The target is a bacterial PEBP family protein.

Target sequence: MKPSARHFAQRLAGAFLAASLPFAAAAGSFKAEVWADNWFSLHVGERFVGEDSVPITTERSFNSETLRFDADYPLVLNFTIKDFKQNDTGLEYIGSARQQIGDGGFIMQVTDTATQKVVAVSDSAVKCEVIHKAPLVPSCVSSSDPSVASCGATISEEPANWKAAGFDTSAWDNATVYSAADIGAKQGYFDVTWDPAARLIWTSDLKADNTLLCKLTVNAP

Starting design, a 66-residue minibinder: MEGLTPEEKQEVNFEKLERQLDFLKGRVAKLVKLLRQGKAGTPEADEAIELVEDQIENIIELLKEM

Structure prediction before any mutation:
Amino acid sequence: MKPSARHFAQRLAGAFLAASLPFAAAAGSFKAEVWADNWFSLHVGERFVGEDSVPITTERSFNSETLRFDADYPLVLNFTIKDFKQNDTGLEYIGSARQQIGDGGFIMQVTDTATQKVVAVSDSAVKCEVIHKAPLVPSCVSSSDPSVASCGATISEEPANWKAAGFDTSAWDNATVYSAADIGAKQGYFDVTWDPAARLIWTSDLKADNTLLCKLTVNAP
Amino acid sequence: MEGLTPEEKQEVNFEKLERQLDFLKGRVAKLVKLLRQGKAGTPEADEAIELVEDQIENIIELLKEM
């Protein structure tokens, strides 16, 4: 039985007329290993590949995920990445002594499973757009009754067709690289053997930038 | 999961549950290893117990949404 949520690429490029045809792009088999603080989804092009198995309803999501997919190059990797927040103030533990602005964090690598070579990593080449930023007023973290009005938020819709191969990311920022200590990498981060080139990333604002759209296009080696 | 049919969403949720069960299995195995080493009651074993509890809670939350 094939799971209906799995996406696949044809294992064989289409058969064409005559032996003089150029090769068709061969479908590859890939493994994505991902750690996010706190949640992510992955589309390859427009196709849903998978998402964090723990929903973004808790600050406890620090698992790593392994997702498998078939695709042709170029791989258009589209990540939606979320830091936990209780509401649009961007805060967590609201109303308690632990009330705070949480930190983000993200790392991934994609391995071609036929060759066992890593073909994509998170690093400063990844382009990211922030679609949820809060609090705009950091001092609202000290409020006994924080509100979106007092904290401020910038919330944007996803750009139209942002997952498309031809989408222009020139206006998006390059990701910022962080150390494991700066991110506070924990739990599932340590369950993966990360390629030396794979880096922990976020935007330049670990605290206020809560929802990111991040893109990376991977050409055939 | 936007754009998926209800059947596709259900299949994704079963796949998520399977991954979370694997997480639990790994955490329990680590705890059992510590206990076999005679480390019951140590801070290391207490932390391993917390991680098992957290993963059980994650599974319960997923089941409630299915």

All structures and effects on binding described here are inferred by computation, and none has been observed experimentally.

The first mutant is V12L+K30Y, both in the binder's first helix, where V12 rests against target F48 and K30 forms a salt bridge with target D191. It scores below the starting design, which remains the incumbent. No reliable binding mode is predicted. Leucine may fit less well against F48, and tyrosine cannot supply a positive charge, but the two effects cannot be separated.

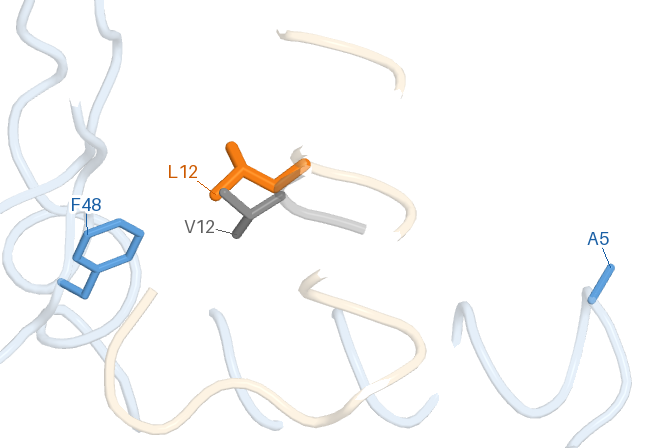
V12L near target A5 and F48, with the old side chain in gray, the new one in orange and target residues in blue. Here and below, any dashes link polar atoms that lie close in one sampled model; the text follows the consensus of the predictions, so the two can differ.

E7L+R19F also alters the first helix. E7 has no lasting contact with the target, whereas R19 hydrogen-bonds to the backbone of target E51, lies against S53 and pairs with E65. The mutant scores far below the incumbent, and its placement on the target is uncertain. Phenylalanine can make neither of arginine's polar bonds, so R19F is the likelier cause, although it is not isolated here.

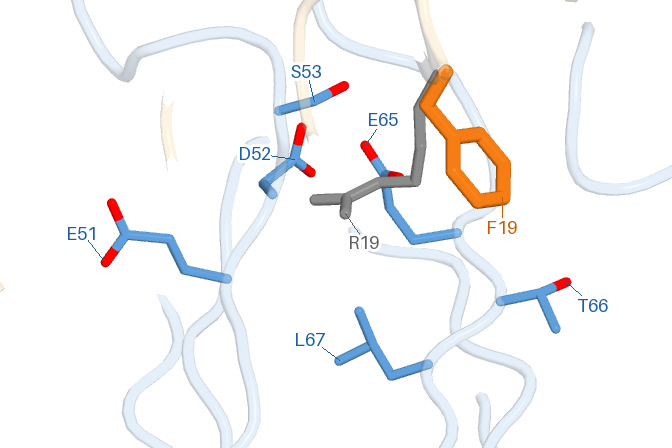
R19F overlaid on the incumbent's pose, with target E51, D52, S53, E65, T66 and L67.

E8Q removes the charge from a first-helix residue that only grazes target S4 and A5. This mutant scores level with the incumbent and is not kept. Q8 makes no persistent contact, suggesting that the position is peripheral.

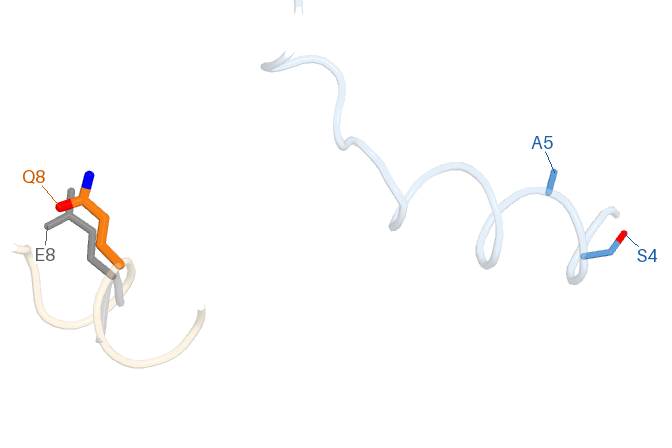
E8Q beside target S4 and A5.

In the binder's second helix, L51D replaces a leucine that leans on target Q187. The mutant scores far above the incumbent and takes its place. D51 keeps that contact and adds a hydrogen bond to Q187. Further along the helix, binder D54 also bonds to Q187, E57 meets target R60, and E61 meets target P55. A carboxylate probably suits the glutamine amide better than a hydrocarbon does, and it seems to help seat the whole helix against these target loops.

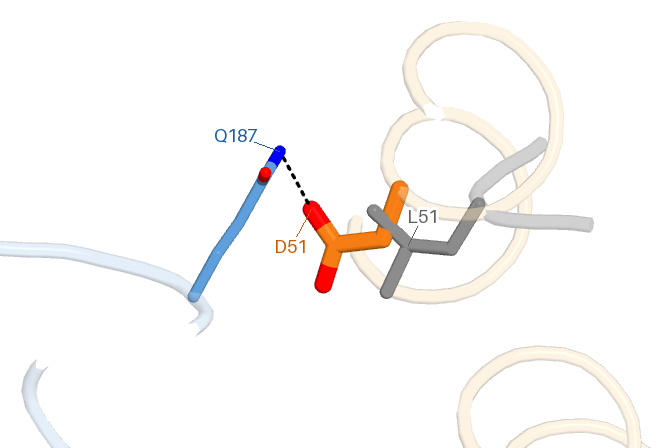
L51D beside target Q187.

With D51 carried forward, R19E reverses the charge of the arginine that bonds to target E65 and the backbone of target E51. The result is far below the incumbent, with no dependable docking arrangement. Glutamate cannot donate the backbone hydrogen bond, and it would bring a negative charge to an already acidic patch.

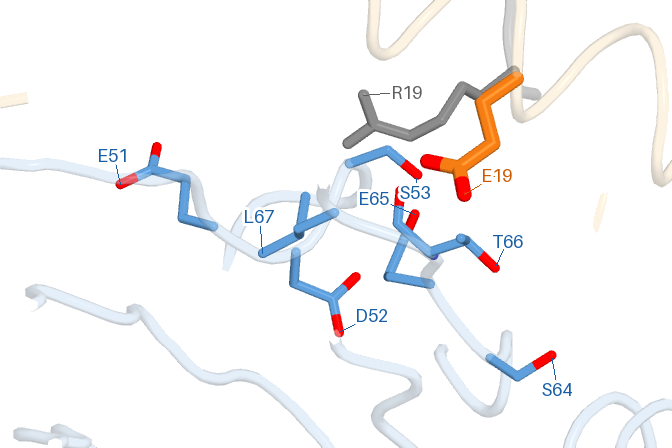
R19E overlaid on the incumbent's pose, with target E51, D52, S53, S64, E65, T66 and L67.

E61Q neutralizes a second-helix glutamate that lies against target P55 and T58 and hydrogen-bonds to T57. It scores below the incumbent. Q61 holds no stable contact, binder E57 loses its salt bridge to target R60, and binder E65 leaves target P55. The amide may be a poorer partner for T57 than the carboxylate, loosening this end of the helix.

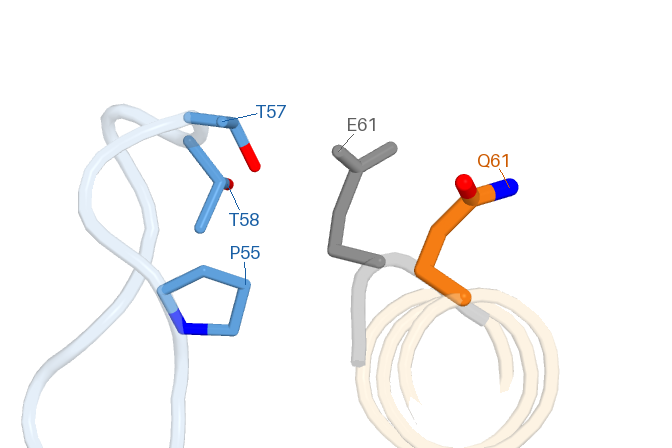
E61Q with target P55, T57 and T58.

E61R puts a long, positive side chain in place of the same glutamate and its contacts with target P55, T57 and T58. This mutant also falls below the incumbent. R61 touches and hydrogen-bonds to T58 but no longer engages P55 or T57. Binder E50 replaces E57 as a partner of target R60, and binder V12 gains contact with target F48. The new interactions apparently do not compensate for those given up.

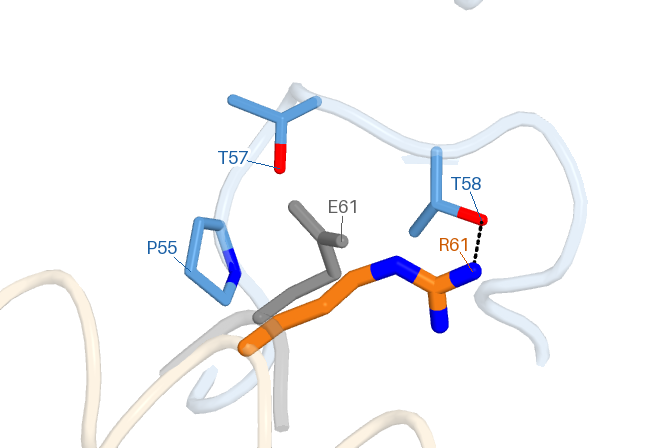
E61R with target P55, T57 and T58.

E61D keeps the charge but shortens the side chain that reaches the target's P55–T58 stretch. The mutant scores below the incumbent. D61 turns to a salt bridge with target R60, and binder N58 bonds to R60 too, while binder D54 and E57 lose interactions with it and D54 releases target Q187. Charge alone is evidently insufficient. All three swaps at position 61 forfeit the P55 and T57 contacts, which suggests that glutamate's reach and chemistry matter together in this incumbent.

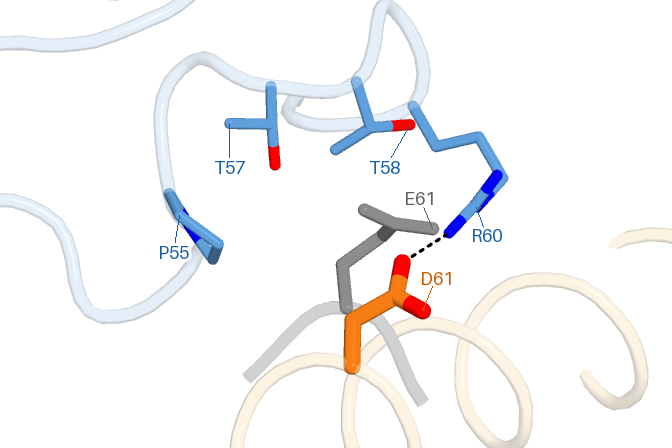
E61D with target P55, T57, T58 and R60.

Back in the first helix, Q20D changes a glutamine that sits against target S53 and hydrogen-bonds to its backbone. It scores far below the incumbent, and the complex is no longer predicted with confidence. Aspartate is shorter, lacks a side-chain hydrogen donor and would add negative charge near target D52. Any of these could undermine the backbone contact.

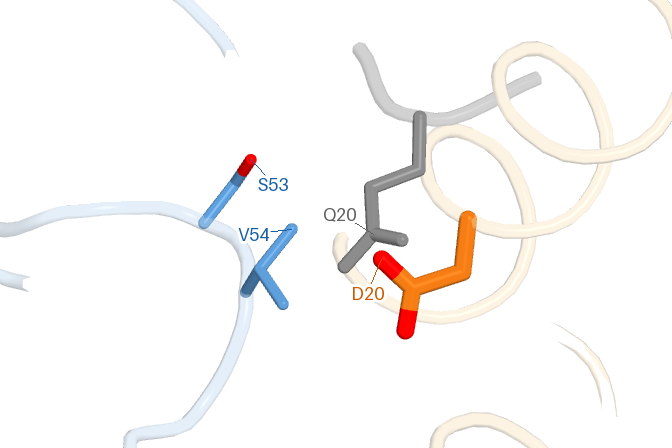
Q20D beside target S53 and V54.

Q55E adds a charge to a second-helix residue that hydrogen-bonds to target N63. The mutant comes in below the incumbent. E55 has no consistent partner, binder Q20 loses its bond to the target S53 backbone, and binder E57 slips off target R60, although binder R19 gains a bond to S53. The glutamine's ability to donate a hydrogen bond may help keep both helices in position.

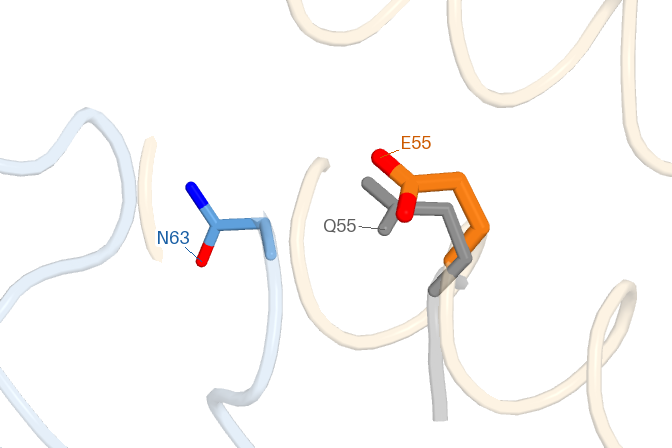
Q55E beside target N63.

K16Q+D54N neutralizes a residue in each helix. K16 lies along target E51 and S53 and forms a salt bridge with E51, while D54 pairs with target R60 and hydrogen-bonds to Q187. Together the swaps score far below the incumbent and leave the binding mode unresolved. Amides can still hydrogen-bond but cannot form salt bridges, so the loss of charge pairing is a plausible reason. The share due to each swap is unknown.

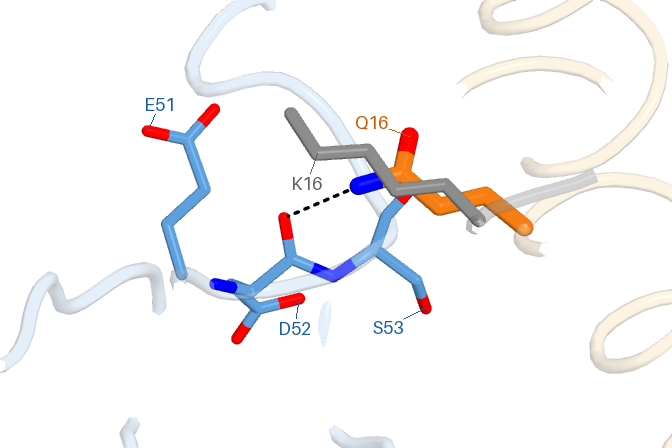
K16Q with target E51, D52 and S53.

D54S+L62A shrinks two second-helix side chains: D54, the partner of target R60 and Q187, and L62, which only brushes target S53 and P55. The mutant scores far below the incumbent. S54 retains the Q187 bond but not the R60 salt bridge, and A62 settles against P55. Binder E57 loses R60, binder E61 loses P55 and T57, and binder E2 comes near the like-charged target E158. Both mutants lacking D54 fare poorly, consistent with a need for its charge, but each carries a second swap.

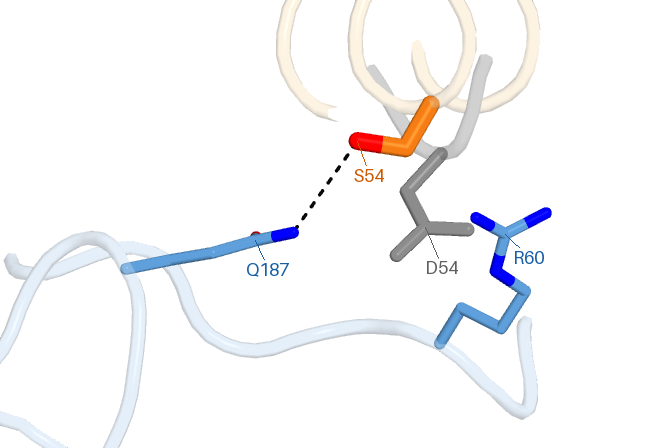
D54S with target R60 and Q187.

M1F changes the first residue of the binder's N-terminal loop, which touches target F48 and makes a backbone hydrogen bond to target E51. Its score is essentially that of the incumbent, so M1 stays. F1 lies against F48 and E51 without the hydrogen bond, binder L4 leaves F48, and binder Q20 gains contact with target V54. The ring seems to trade one set of contacts for another of similar value.

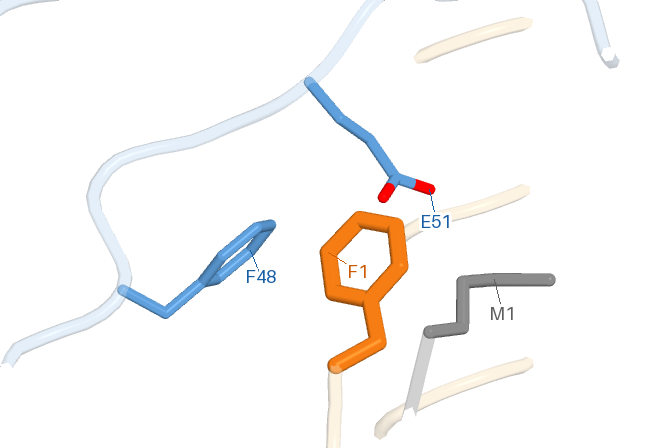
M1F with target F48 and E51.

R19M substitutes a long, uncharged side chain for the arginine linking target E65 and the E51 backbone. This mutant scores far below the incumbent, with no trustworthy placement. Methionine preserves much of arginine's length but cannot replace its polar bonds. With the aromatic and acidic variants, this points to the positive, hydrogen-donating tip as the important feature of position 19.

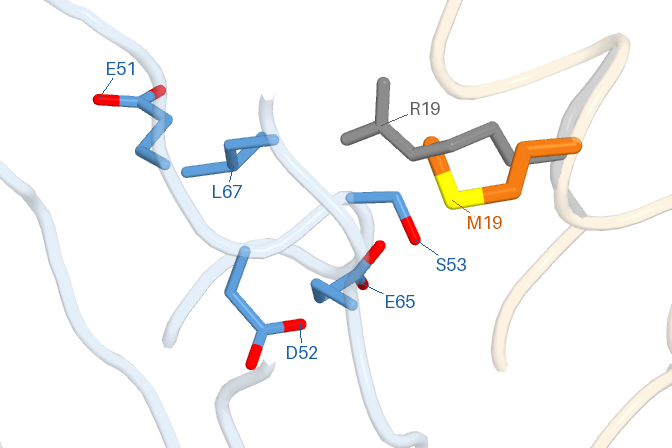
R19M overlaid on the incumbent's pose, with target E51, D52, S53, E65 and L67.

N58A trims a second-helix asparagine that rests on target V54. It lands far below the incumbent. A58 still touches V54, so the contacts do not explain the drop. The asparagine may fill space or suit the nearby polar residues in a way that alanine cannot.

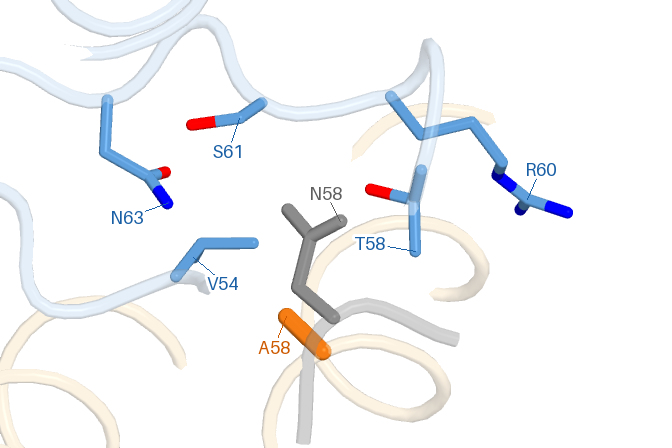
N58A with target V54, T58, R60, S61 and N63.

F23H+G26K alters the middle of the first helix, where F23 lies across target N63 and E65 and G26 has no regular target contact. The mutant scores above the incumbent and succeeds it. H23 stays against N63 and adds a hydrogen bond to E65, while K26 just reaches target D191. Binder V12 and R19 gain contact with target F48 and S53, respectively. In exchange, binder M1 and D54 lose their hydrogen bonds to the target, and binder E57 no longer rests on target R60. A polar ring probably suits this surface, and lysine could favor the helix or complement D191, but neither swap can be credited alone.

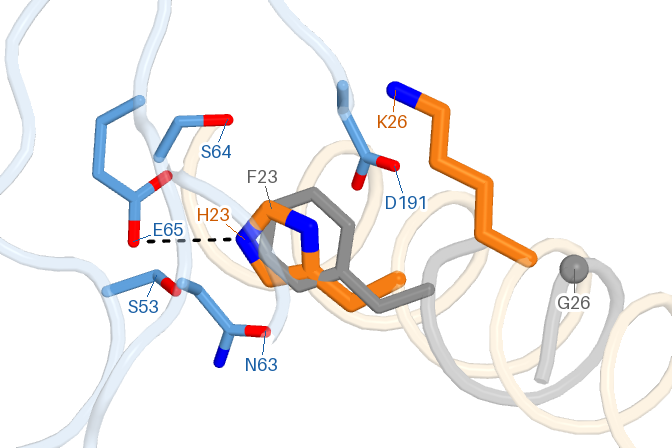
F23H+G26K with target S53, N63, S64, E65 and D191.

On that background, R27K changes a first-helix arginine that hydrogen-bonds to target N63, touches Q187 and forms a salt bridge with D191. It scores above the incumbent and is retained. K27 hydrogen-bonds to both N63 and Q187 and gives up the D191 bridge. The compact ammonium group may fit between the two amides better than arginine's broad tip does.

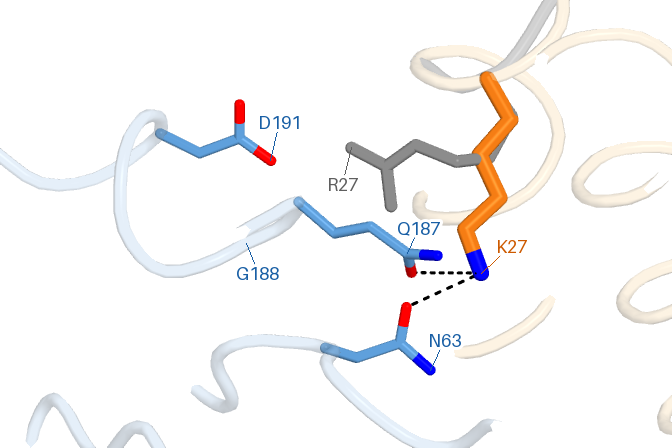
R27K with target N63, Q187, G188 and D191.

The best design overall is L51D+F23H+G26K+R27K. It scores far above the starting design, and its interface is predicted with confidence.

Final sequence: MEGLTPEEKQEVNFEKLERQLDHLKKKVAKLVKLLRQGKAGTPEADEAIEDVEDQIENIIELLKEM

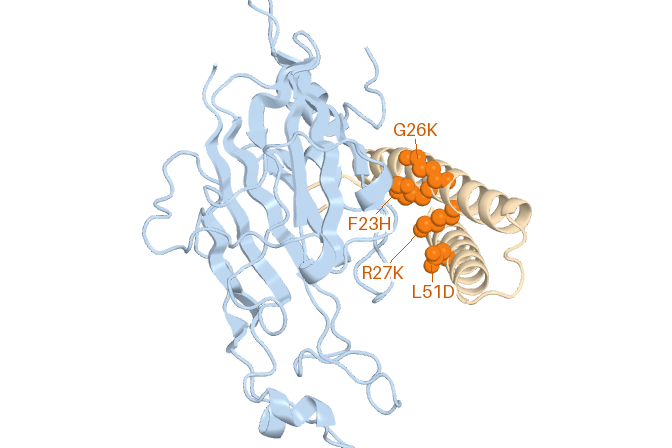
The whole final complex, with the target in pale blue, the binder in pale orange and side chains that differ from the start as orange spheres.

The predictions favor a largely polar binder whose helices meet different charges on this target. The first helix should offer positive or hydrogen-donating side chains: K16 for target E51, R19 for target E65 and the E51 backbone, and Q20 for the target S53 backbone. R19 has the most support, since every replacement tried leaves the modelled complex uncertain. Lysine at 27 is favored for linking target N63 and Q187, and histidine at 23, tested only together with K26, provides a polar ring against target N63 and E65.

On the second helix, the predictions favor acids. Binder E50, D51 and D54 all pair with target R60 in the final model, and D51, the source of the largest predicted gain, also bonds to target Q187. Asparagine at 58 is preferred to alanine against target V54. Binder Q55 and E61 outperform their tested replacements, although neither is among the final model's main contacts. Nonpolar packing centers on target F48, covered by binder M1, L4 and V12, where phenylalanine at position 1 brings no predicted benefit.

The changes to avoid are removing or reversing the charge at binder position 19, introducing an acid at 20 or 55, trimming 58 to alanine and returning to leucine at 51. Neutralizing 16 or 54 also looks unfavorable, though that evidence comes only from paired swaps.